# Nanobody mutations against a bacterial DUF3240 protein

The target is a bacterial DUF3240 domain-containing protein.

Target sequence: MQEEILLQHLEELAGKLEICVRNENISMDESSSTGGLCRVEGQYILILNSKADVQDKIQVMIKALQNFDLDKIYIKPAVRRLLDDQQ

Starting nanobody, numbered sequentially along the chain: QLQLVESGGGLVQAGGSLRLSCTASGFGVFAGWFRQGPGKEREFVASIWSVVPTPYYADSVKGRFTISRDNAKNTLYLQMNSLKSEDTAVYYCATVDNIPENLDTAEEYDYWGKGTRVTVSS

Computed backbone of the complex, before any changes:
């Protein structure tokens, strides 16, 4: 699927930024949570809800990566523009 | 076998509007429009991610052209407004399975339609 290609690329980018990406089964007793970025003892951990569809995971990845200095690593121009355009 | 079919080209007066369509059996990660005037190389017009609604435009068409897509119909659109004589060209639909290094470079796209002709008269 085309979505999985973009998601995989974003996960690889997170690895270059030393972000630990984890897929977790988040309880549906909470409001519709797709995941988020947290910091534990200096380590960035990005939680993706394993039950979220690929589109929601992509949005979580984009929002999280926007918190980092992307100028220090190589990013394909289309992906860099995607990350710069999102709010 | 992947096939892309453009339609909607024609003759239009300067200042007019035209909408191009591209129907495909499927689009890759990135899809877009290129154009080629007589004796010129193919030139980037616009592109869009297939999975997010994020478009990109050549400076020469920005603000006048709008790229969009309908995933349910496997169709890519190019709405062309405020047309100029410089927009006269054969317009090609293209797609690629992977994220391109240069989204505006024709060599990065693997699949192409046959083109539809747009002629802008004054």
């Amino acid at each position: 699927m085309q979505e999985e290609i973009l998601l995989q690329h974003l996960e690889e980018l997170a690895g270059k930024l030393e972000i630990c990406v984890r897929n977790e089964n988040i309880s549906m007793d909470e409001s519709s949570s797709t995941g988020g970025l947290c910091r534990v003892e200096g380590q960035y951990i990005l939680i993706l809800n394993s039950k979220a569809d690929v589109q929601d995971k992509i949005q979580v990845m984009i929002k999280a990566l926007q918190n980092f200095d992307l100028d220090k690593i190589y990013i394909k121009p289309a992906v860099r523009r995607l990350l710069d355009d999102q709010q | 076998q992947l096939q892309l079919v453009e339609s909607g080209g024609g003759l239009v007066q300067a200042g007019g509007s035209l909408r191009l369509s591209c129907t495909a059996s499927g689009f890759g990660v990135f899809a877009g429009w290129f154009r080629q005037g007589p004796g010129k190389e193919r030139e980037f017009v616009a592109s869009i991610w297939s999975v997010v609604p994020t478009p990109y435009y050549a400076d020469s068409v920005k603000g006048r052209f709008t790229i969009s897509r309908d995933n349910a119909k496997n169709t890519l659109y190019l709405q062309m407004n405020s047309l100029k004589s410089e927009d006269t060209a054969v317009y090609y639909c293209a797609t690629v399975d992977n994220i391109p290094e240069n989204l505006d470079t024709a060599e990065e796209y693997d699949y192409w339609g046959k083109g539809t002709r747009v002629t802008v008269s004054s």

All structures and effects on binding described here are computed predictions, not measurements.

## The target's C-terminal helix and opening residues

Binder T54 rests against target L82, and binder L103 against target A78. What does T54→S + L103→D do?

Result: A large predicted gain makes this candidate the baseline, on which further mutations build. D103 forms a salt bridge with target R81, S54 only grazes target L82 and D85, and binder V52 now meets target L82. The charge pair is a plausible cause, though neither mutation is tested alone.

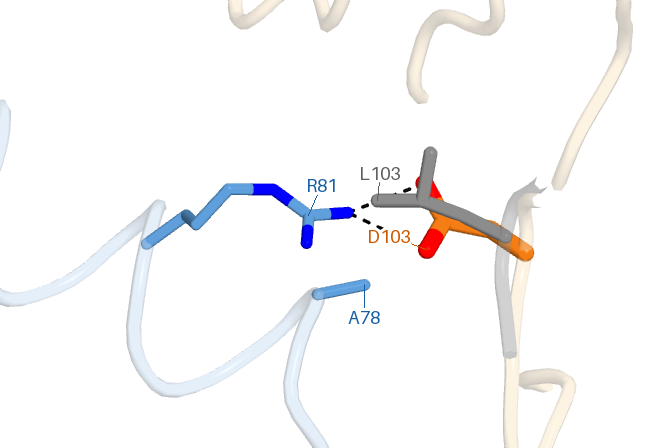
L103→D beside target A78 and R81, with the old side chain gray, the new one orange and target residues blue. Here and below, any dashes link polar atoms that lie close in one sampled model; a bond that most other predictions lack is treated as absent in the text.

Binder N98 and P100 lightly brush target I5 and K76, respectively. How does N98→Y + P100→A fare?

Result: The pair is predicted to be neutral and is not kept. Y98 finds no lasting partner and A100 still brushes target K76, suggesting that neither original side chain contributes much.

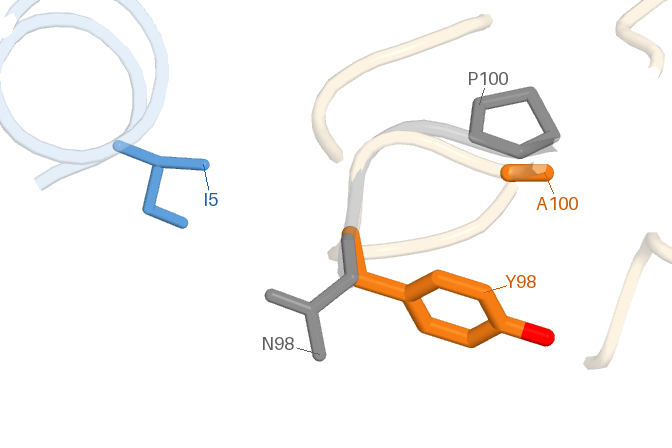
N98→Y + P100→A, shown with target I5.

Binder V29 sits against target Q2 and I5, while binder N102 skims target P77. What follows from V29→Y + N102→W?

Result: The predicted loss is large, and the baseline stands. The candidate cannot be placed reliably on the target, so crowding by the bulky rings is only a guess.

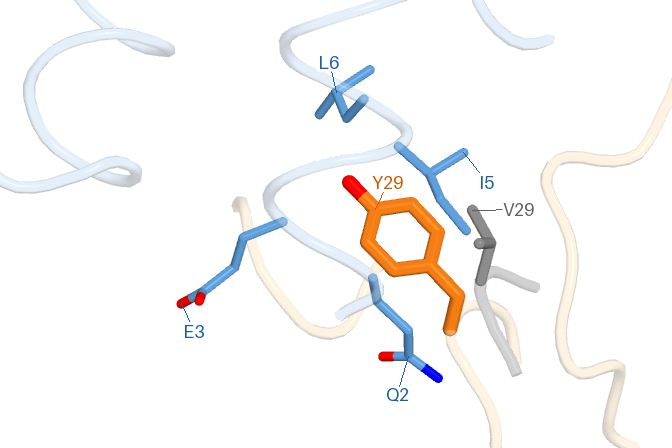
V29→Y near target Q2, E3, I5 and L6.

Binder F30 contacts target A78, and binder D97 grazes target I5. Binder I99 lies against target I5, H9 and K76, its backbone hydrogen-bonding to that lysine. What about F30→V + D97→N + I99→V?

Result: This is predicted to be beneficial, and all three mutations enter the baseline. V30 has no stable contact, N97 stays marginal, and V99 keeps target H9 and the backbone bond. Binder W49 gains a hydrogen bond to target A78's backbone, and binder V52 reaches target I62 and Q86. Smaller side chains may let the nanobody settle differently, but the credit cannot be divided.

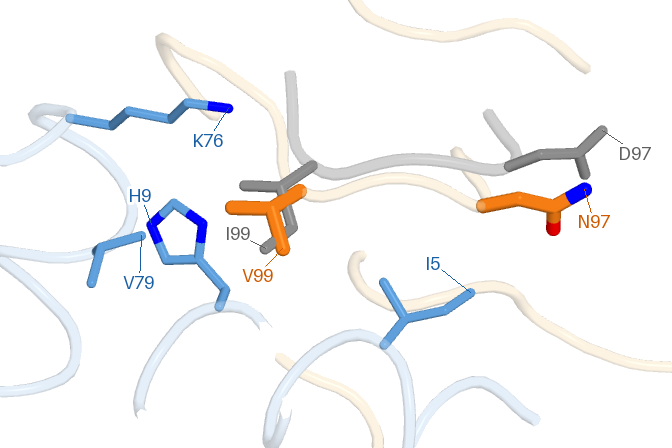
D97→N + I99→V with target I5, H9, K76 and V79.

## Along the target's N-terminal helix

Binder V29 touches target Q2 and I5; binder V51 touches target E3 and hydrogen-bonds through its backbone to target Q55. How does V29→Y + V51→H compare?

Result: A large predicted loss rules it out. Y29 spreads over target Q2, E3, I5 and L6, and both new residues hydrogen-bond to the helix, while binder E101 loses its packing against target Y74. These contacts do not readily explain the loss, though both candidates carrying Y29 fare badly.

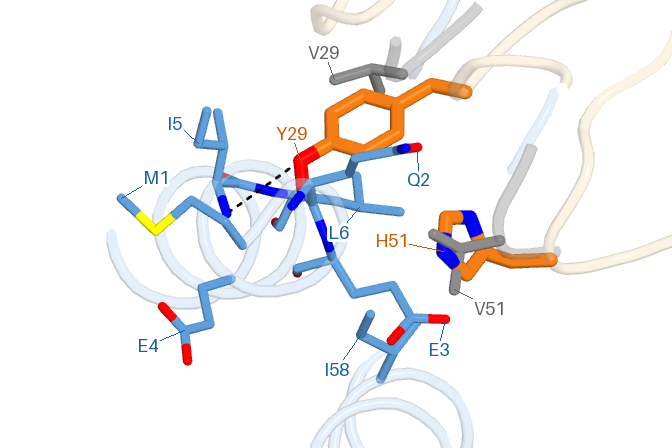
V29→Y + V51→H with target M1 through L6 and I58.

Binder V51 meets target E3 and Q55, binder N97 skims target I5, and binder V99 meets target H9 and K76. What is the effect of V51→T + N97→L + V99→I?

Result: Little change is predicted, so the baseline stays. T51 and I99 preserve their backbone hydrogen bonds and add some packing, L97 remains peripheral, and binder W49 loses its hydrogen bond. Threonine and isoleucine branch at the beta carbon like valine, which may explain the tolerance.

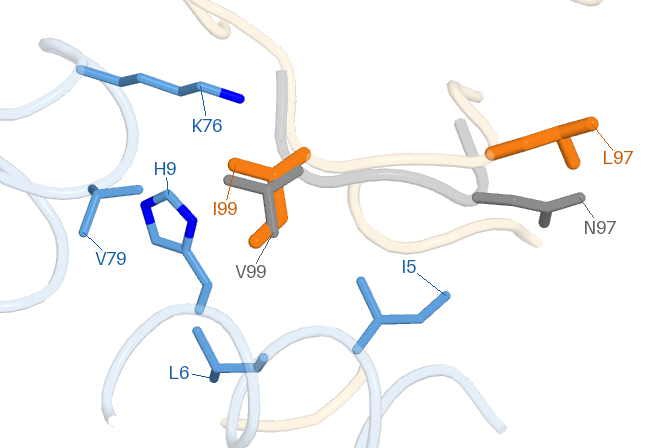
N97→L + V99→I beside target I5, L6, H9, K76 and V79.

Binder G28 grazes target Q2, binder V99 contacts target H9 and K76, and binder D103 touches target A78 while pairing with R81. What happens with G28→A + V99→L + D103→S?

Result: The set is predicted to be strongly deleterious and is dropped. A28 remains marginal. L99 packs more widely but loses the backbone bond to target K76, and S103 hydrogen-bonds to target R81 in place of the salt bridge. Either change could be costly, despite a new salt bridge between binder E101 and target K76.

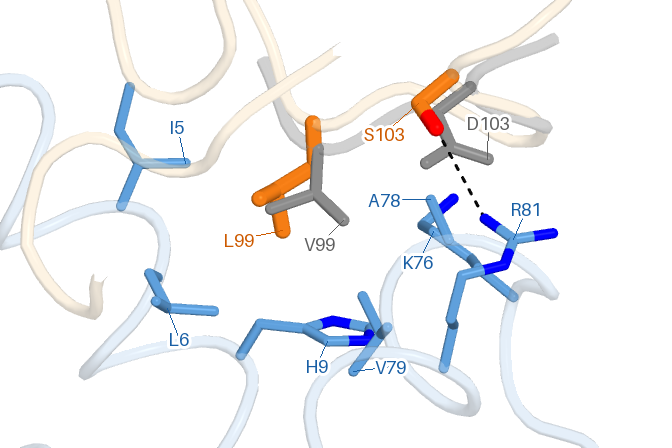
V99→L + D103→S among target residues including H9, K76 and R81.

## The hydrophobic patch and its polar rim

Binder W49 covers target L6, A78, V79 and L82 and hydrogen-bonds to the backbone of that alanine. What does W49→L do alone?

Result: It brings a large predicted loss, so W49 stays. Of those partners, L49 retains only target L82. Leucine is hydrophobic but apparently too small to span the patch. Packing probably matters more than the hydrogen bond, which an earlier neutral candidate also lacks.

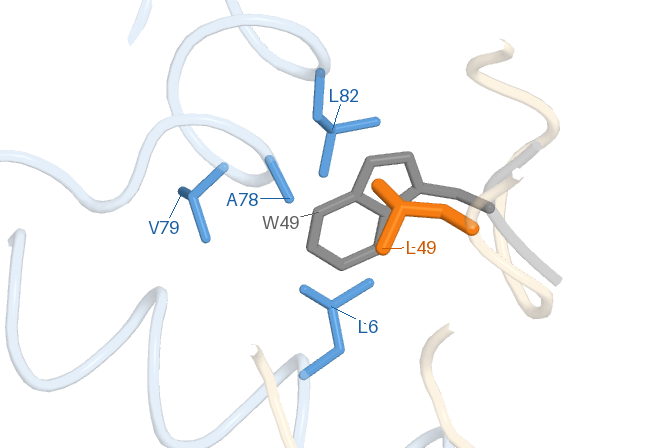
W49→L facing target L6, A78, V79 and L82.

Binder N102 rests on target P77, while binder T105 has no consistent partner. How does N102→D + T105→K turn out?

Result: Predicted binding is about the same, and neither mutation is kept. D102 adds a salt bridge to target R81, and K105 remains unengaged. The bridge may add little because binder D103 already pairs with that arginine.

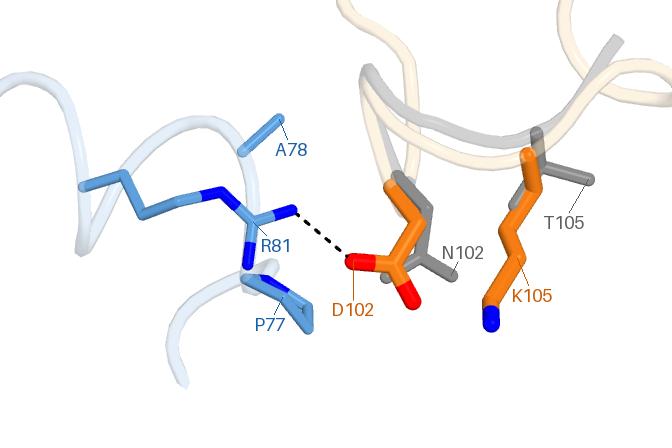
N102→D + T105→K with target P77, A78 and R81.

Binder W49 spans the hydrophobic patch, binder V51 meets target E3 and Q55, and binder S54 now touches and hydrogen-bonds to target D85. What comes of W49→P + V51→A + S54→R?

Result: The candidate is discarded with a large predicted loss and no dependable binding arrangement. Removing the tryptophan could suffice, judging from W49→L, but the other mutations may contribute.

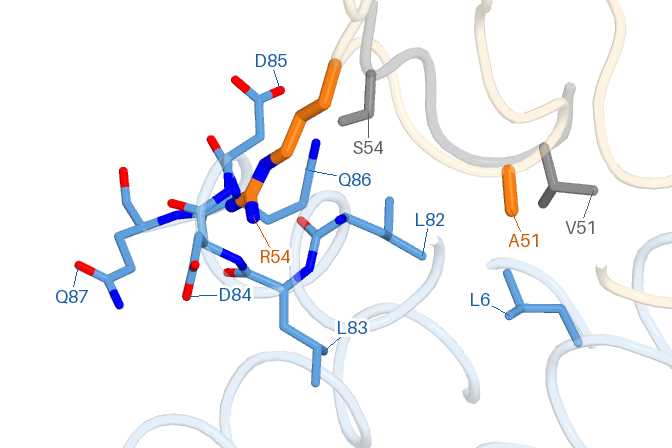
V51→A + S54→R overlaid on the baseline pose, with target L6 and L82 through Q87.

Binder S54 bonds to target D85, and binder P100 skims target K76 and A78. Where does S54→F + P100→D lead?

Result: This pair is predicted to be strongly deleterious, leaving the baseline in place. No reliable pose emerges. Phenylalanine cannot replace serine's side-chain hydrogen bond, and removing proline may loosen the loop, but both explanations are tentative.

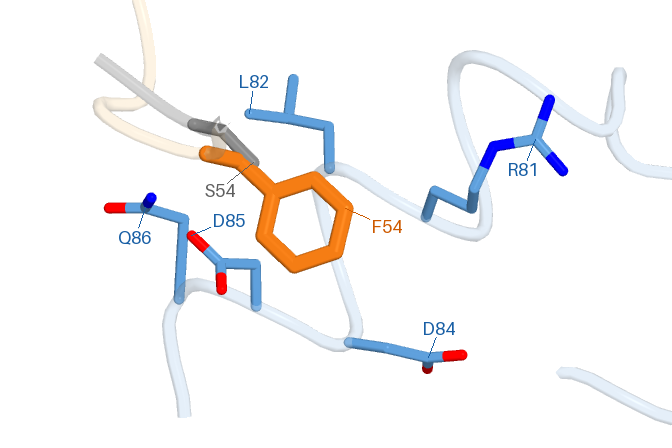
S54→F overlaid on the baseline pose, near target R81, L82 and D85.

Binder G28 and N97 brush target Q2 and I5, respectively, and binder D103 engages target A78 and R81. What about G28→N + N97→I + D103→E?

Result: The prediction is neutral, and the baseline is unchanged. N28 and I97 remain peripheral, while E103 keeps both the packing and the salt bridge. Negative charge seems to matter more here than exact length.

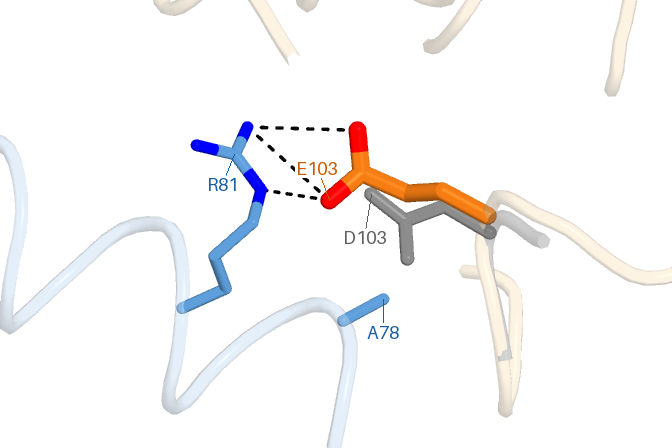
D103→E beside target A78 and R81.

Binder E101 hydrogen-bonds to target Y74, lies against target Y74, K76 and P77, and shares a backbone bond with target A78. Binder G28 grazes target Q2, and binder N102 touches target P77. How does G28→E + E101→L + N102→L fare?

Result: A large loss is predicted, and nothing carries forward. E28 gains a hydrogen bond to target Q2 and L102 keeps its packing, but L101 loses target Y74. Removing a carboxylate beside a tyrosine hydroxyl and a lysine is a likely cost, though it is not isolated.

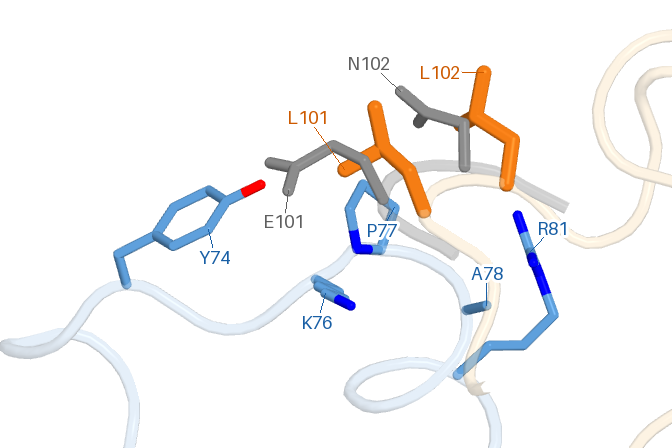
E101→L + N102→L with target Y74, K76, P77, A78 and R81.

## The edges near target Q2, I5 and P77

Binder N98 hardly reaches target I5, and binder N102 leans on target P77. What does N98→S + N102→D change?

Result: It is predicted to be neutral and is set aside. S98 stays marginal, and D102 again bridges to target R81, supporting the idea that another acid there offers little.

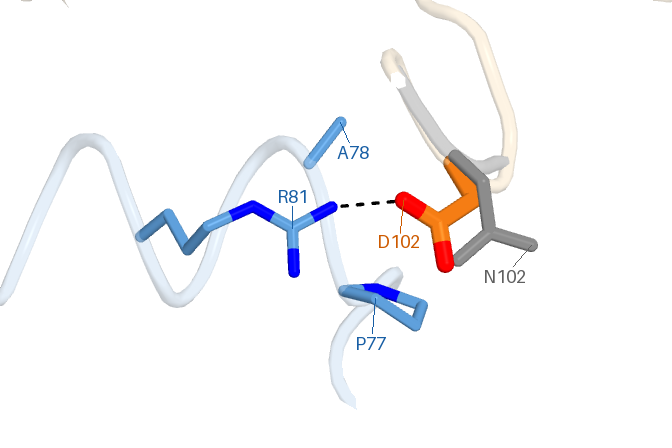
N102→D near target P77, A78 and R81.

Binder N97 and N98 both skim target I5, while binder V99 engages target H9 and K76. How does N97→D + N98→E + V99→I compare?

Result: With no clear predicted gain or loss, the baseline holds. Neither acid finds a firm partner, and I99 adds packing against target I5 while preserving the backbone bond. Valine and isoleucine again look interchangeable.

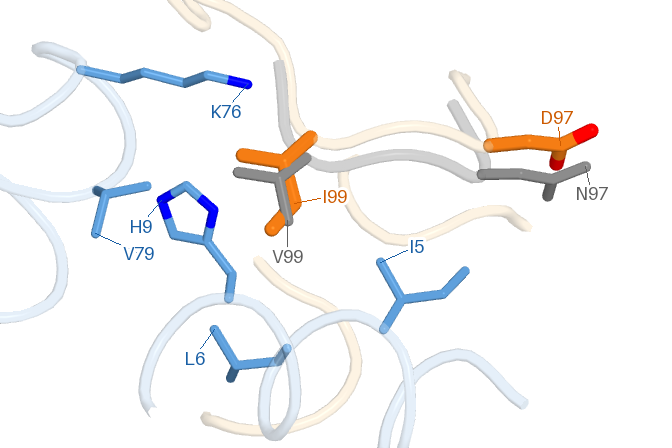
N97→D + V99→I with target I5, L6, H9, K76 and V79.

Binder G28 grazes target Q2, binder V29 contacts target Q2 and I5, and binder N102 meets target P77. What follows from G28→A + V29→T + N102→Y?

Result: This candidate is predicted to be deleterious and is not adopted. A28 has no stable contact, T29 only brushes target Q2, and Y102 stays on target P77. Weaker packing by the more polar threonine may be responsible, although the other mutations cannot be excluded.

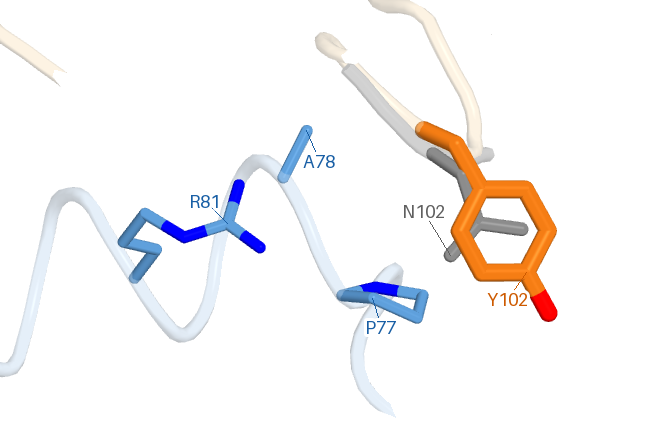
N102→Y beside target P77, A78 and R81.

Binder S50, next to W49, makes no sustained contact with the target. What does S50→W do?

Result: A predicted gain brings W50 into the baseline. It only grazes target Q2, while binder F27 regains a backbone hydrogen bond to that residue. The same bond appears in neutral candidates, so the contacts leave this gain unexplained.

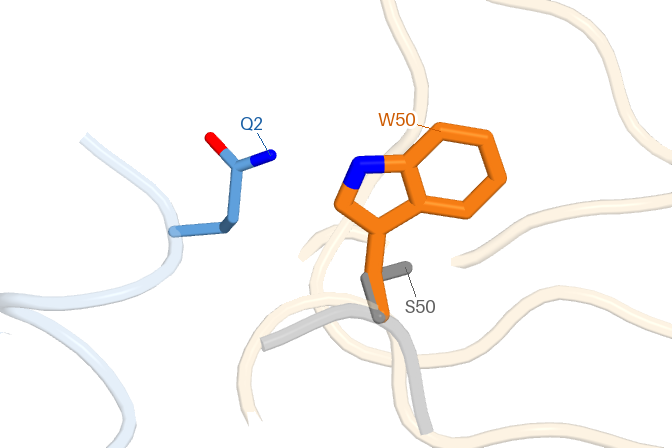
S50→W near target Q2.

Binder N97 lightly touches target Q2 and I5, and binder N98 skims target I5. What is the effect of N97→D + N98→E?

Result: The pair is predicted to be neutral and is left out. Both acids merely brush target I5, apparently too peripheral for their charge to matter.

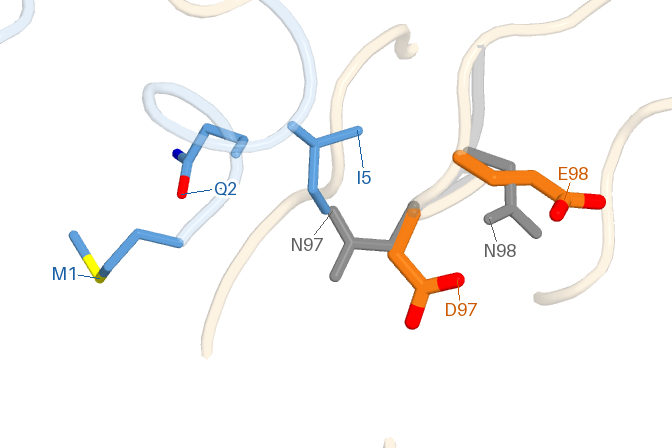
N97→D + N98→E with target M1, Q2 and I5.

## The whole interface

The best design overall carries F30→V + S50→W + T54→S + D97→N + I99→V + L103→D. It shows a large predicted gain over the start, with a confidently modelled interface.

Final sequence: QLQLVESGGGLVQAGGSLRLSCTASGFGVVAGWFRQGPGKEREFVASIWWVVPSPYYADSVKGRFTISRDNAKNTLYLQMNSLKSEDTAVYYCATVNNVPENDDTAEEYDYWGKGTRVTVSS

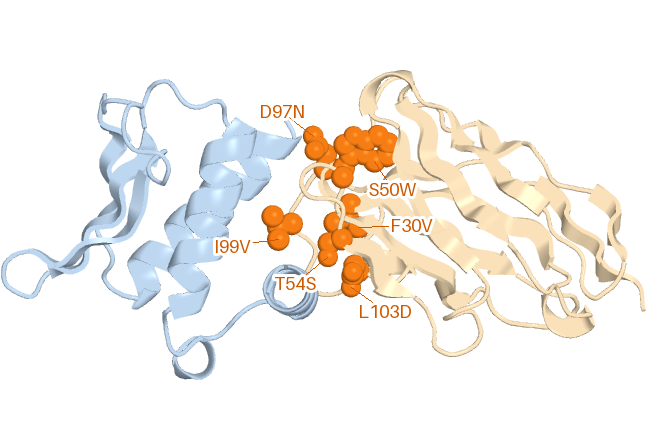
The final complex, with the target pale blue, the binder pale orange and side chains that differ from the start as orange spheres.

The predictions favor tryptophan at binder position 49, spanning target L6, A78, V79 and L82. Around it they favor compact, branched binder residues: valine at 29 and 52, valine or threonine at 51, and valine or isoleucine at 99, with backbone bonds to target Q55 and K76 intact. Tryptophan at 50 also helps, for unclear reasons.

At the rim, they favor binder E101 beside target Y74 and K76, an acid at binder 103 facing target R81, and binder S54 beside target D85. Binder positions 97 and 98 tolerate varied chemistry.

The clearest thing to avoid is shrinking binder W49. Evidence from combined mutations also argues against replacing binder V29, adding bulk at 54, or removing the acids at 101 and 103. Extra contacts alone do not ensure a predicted gain.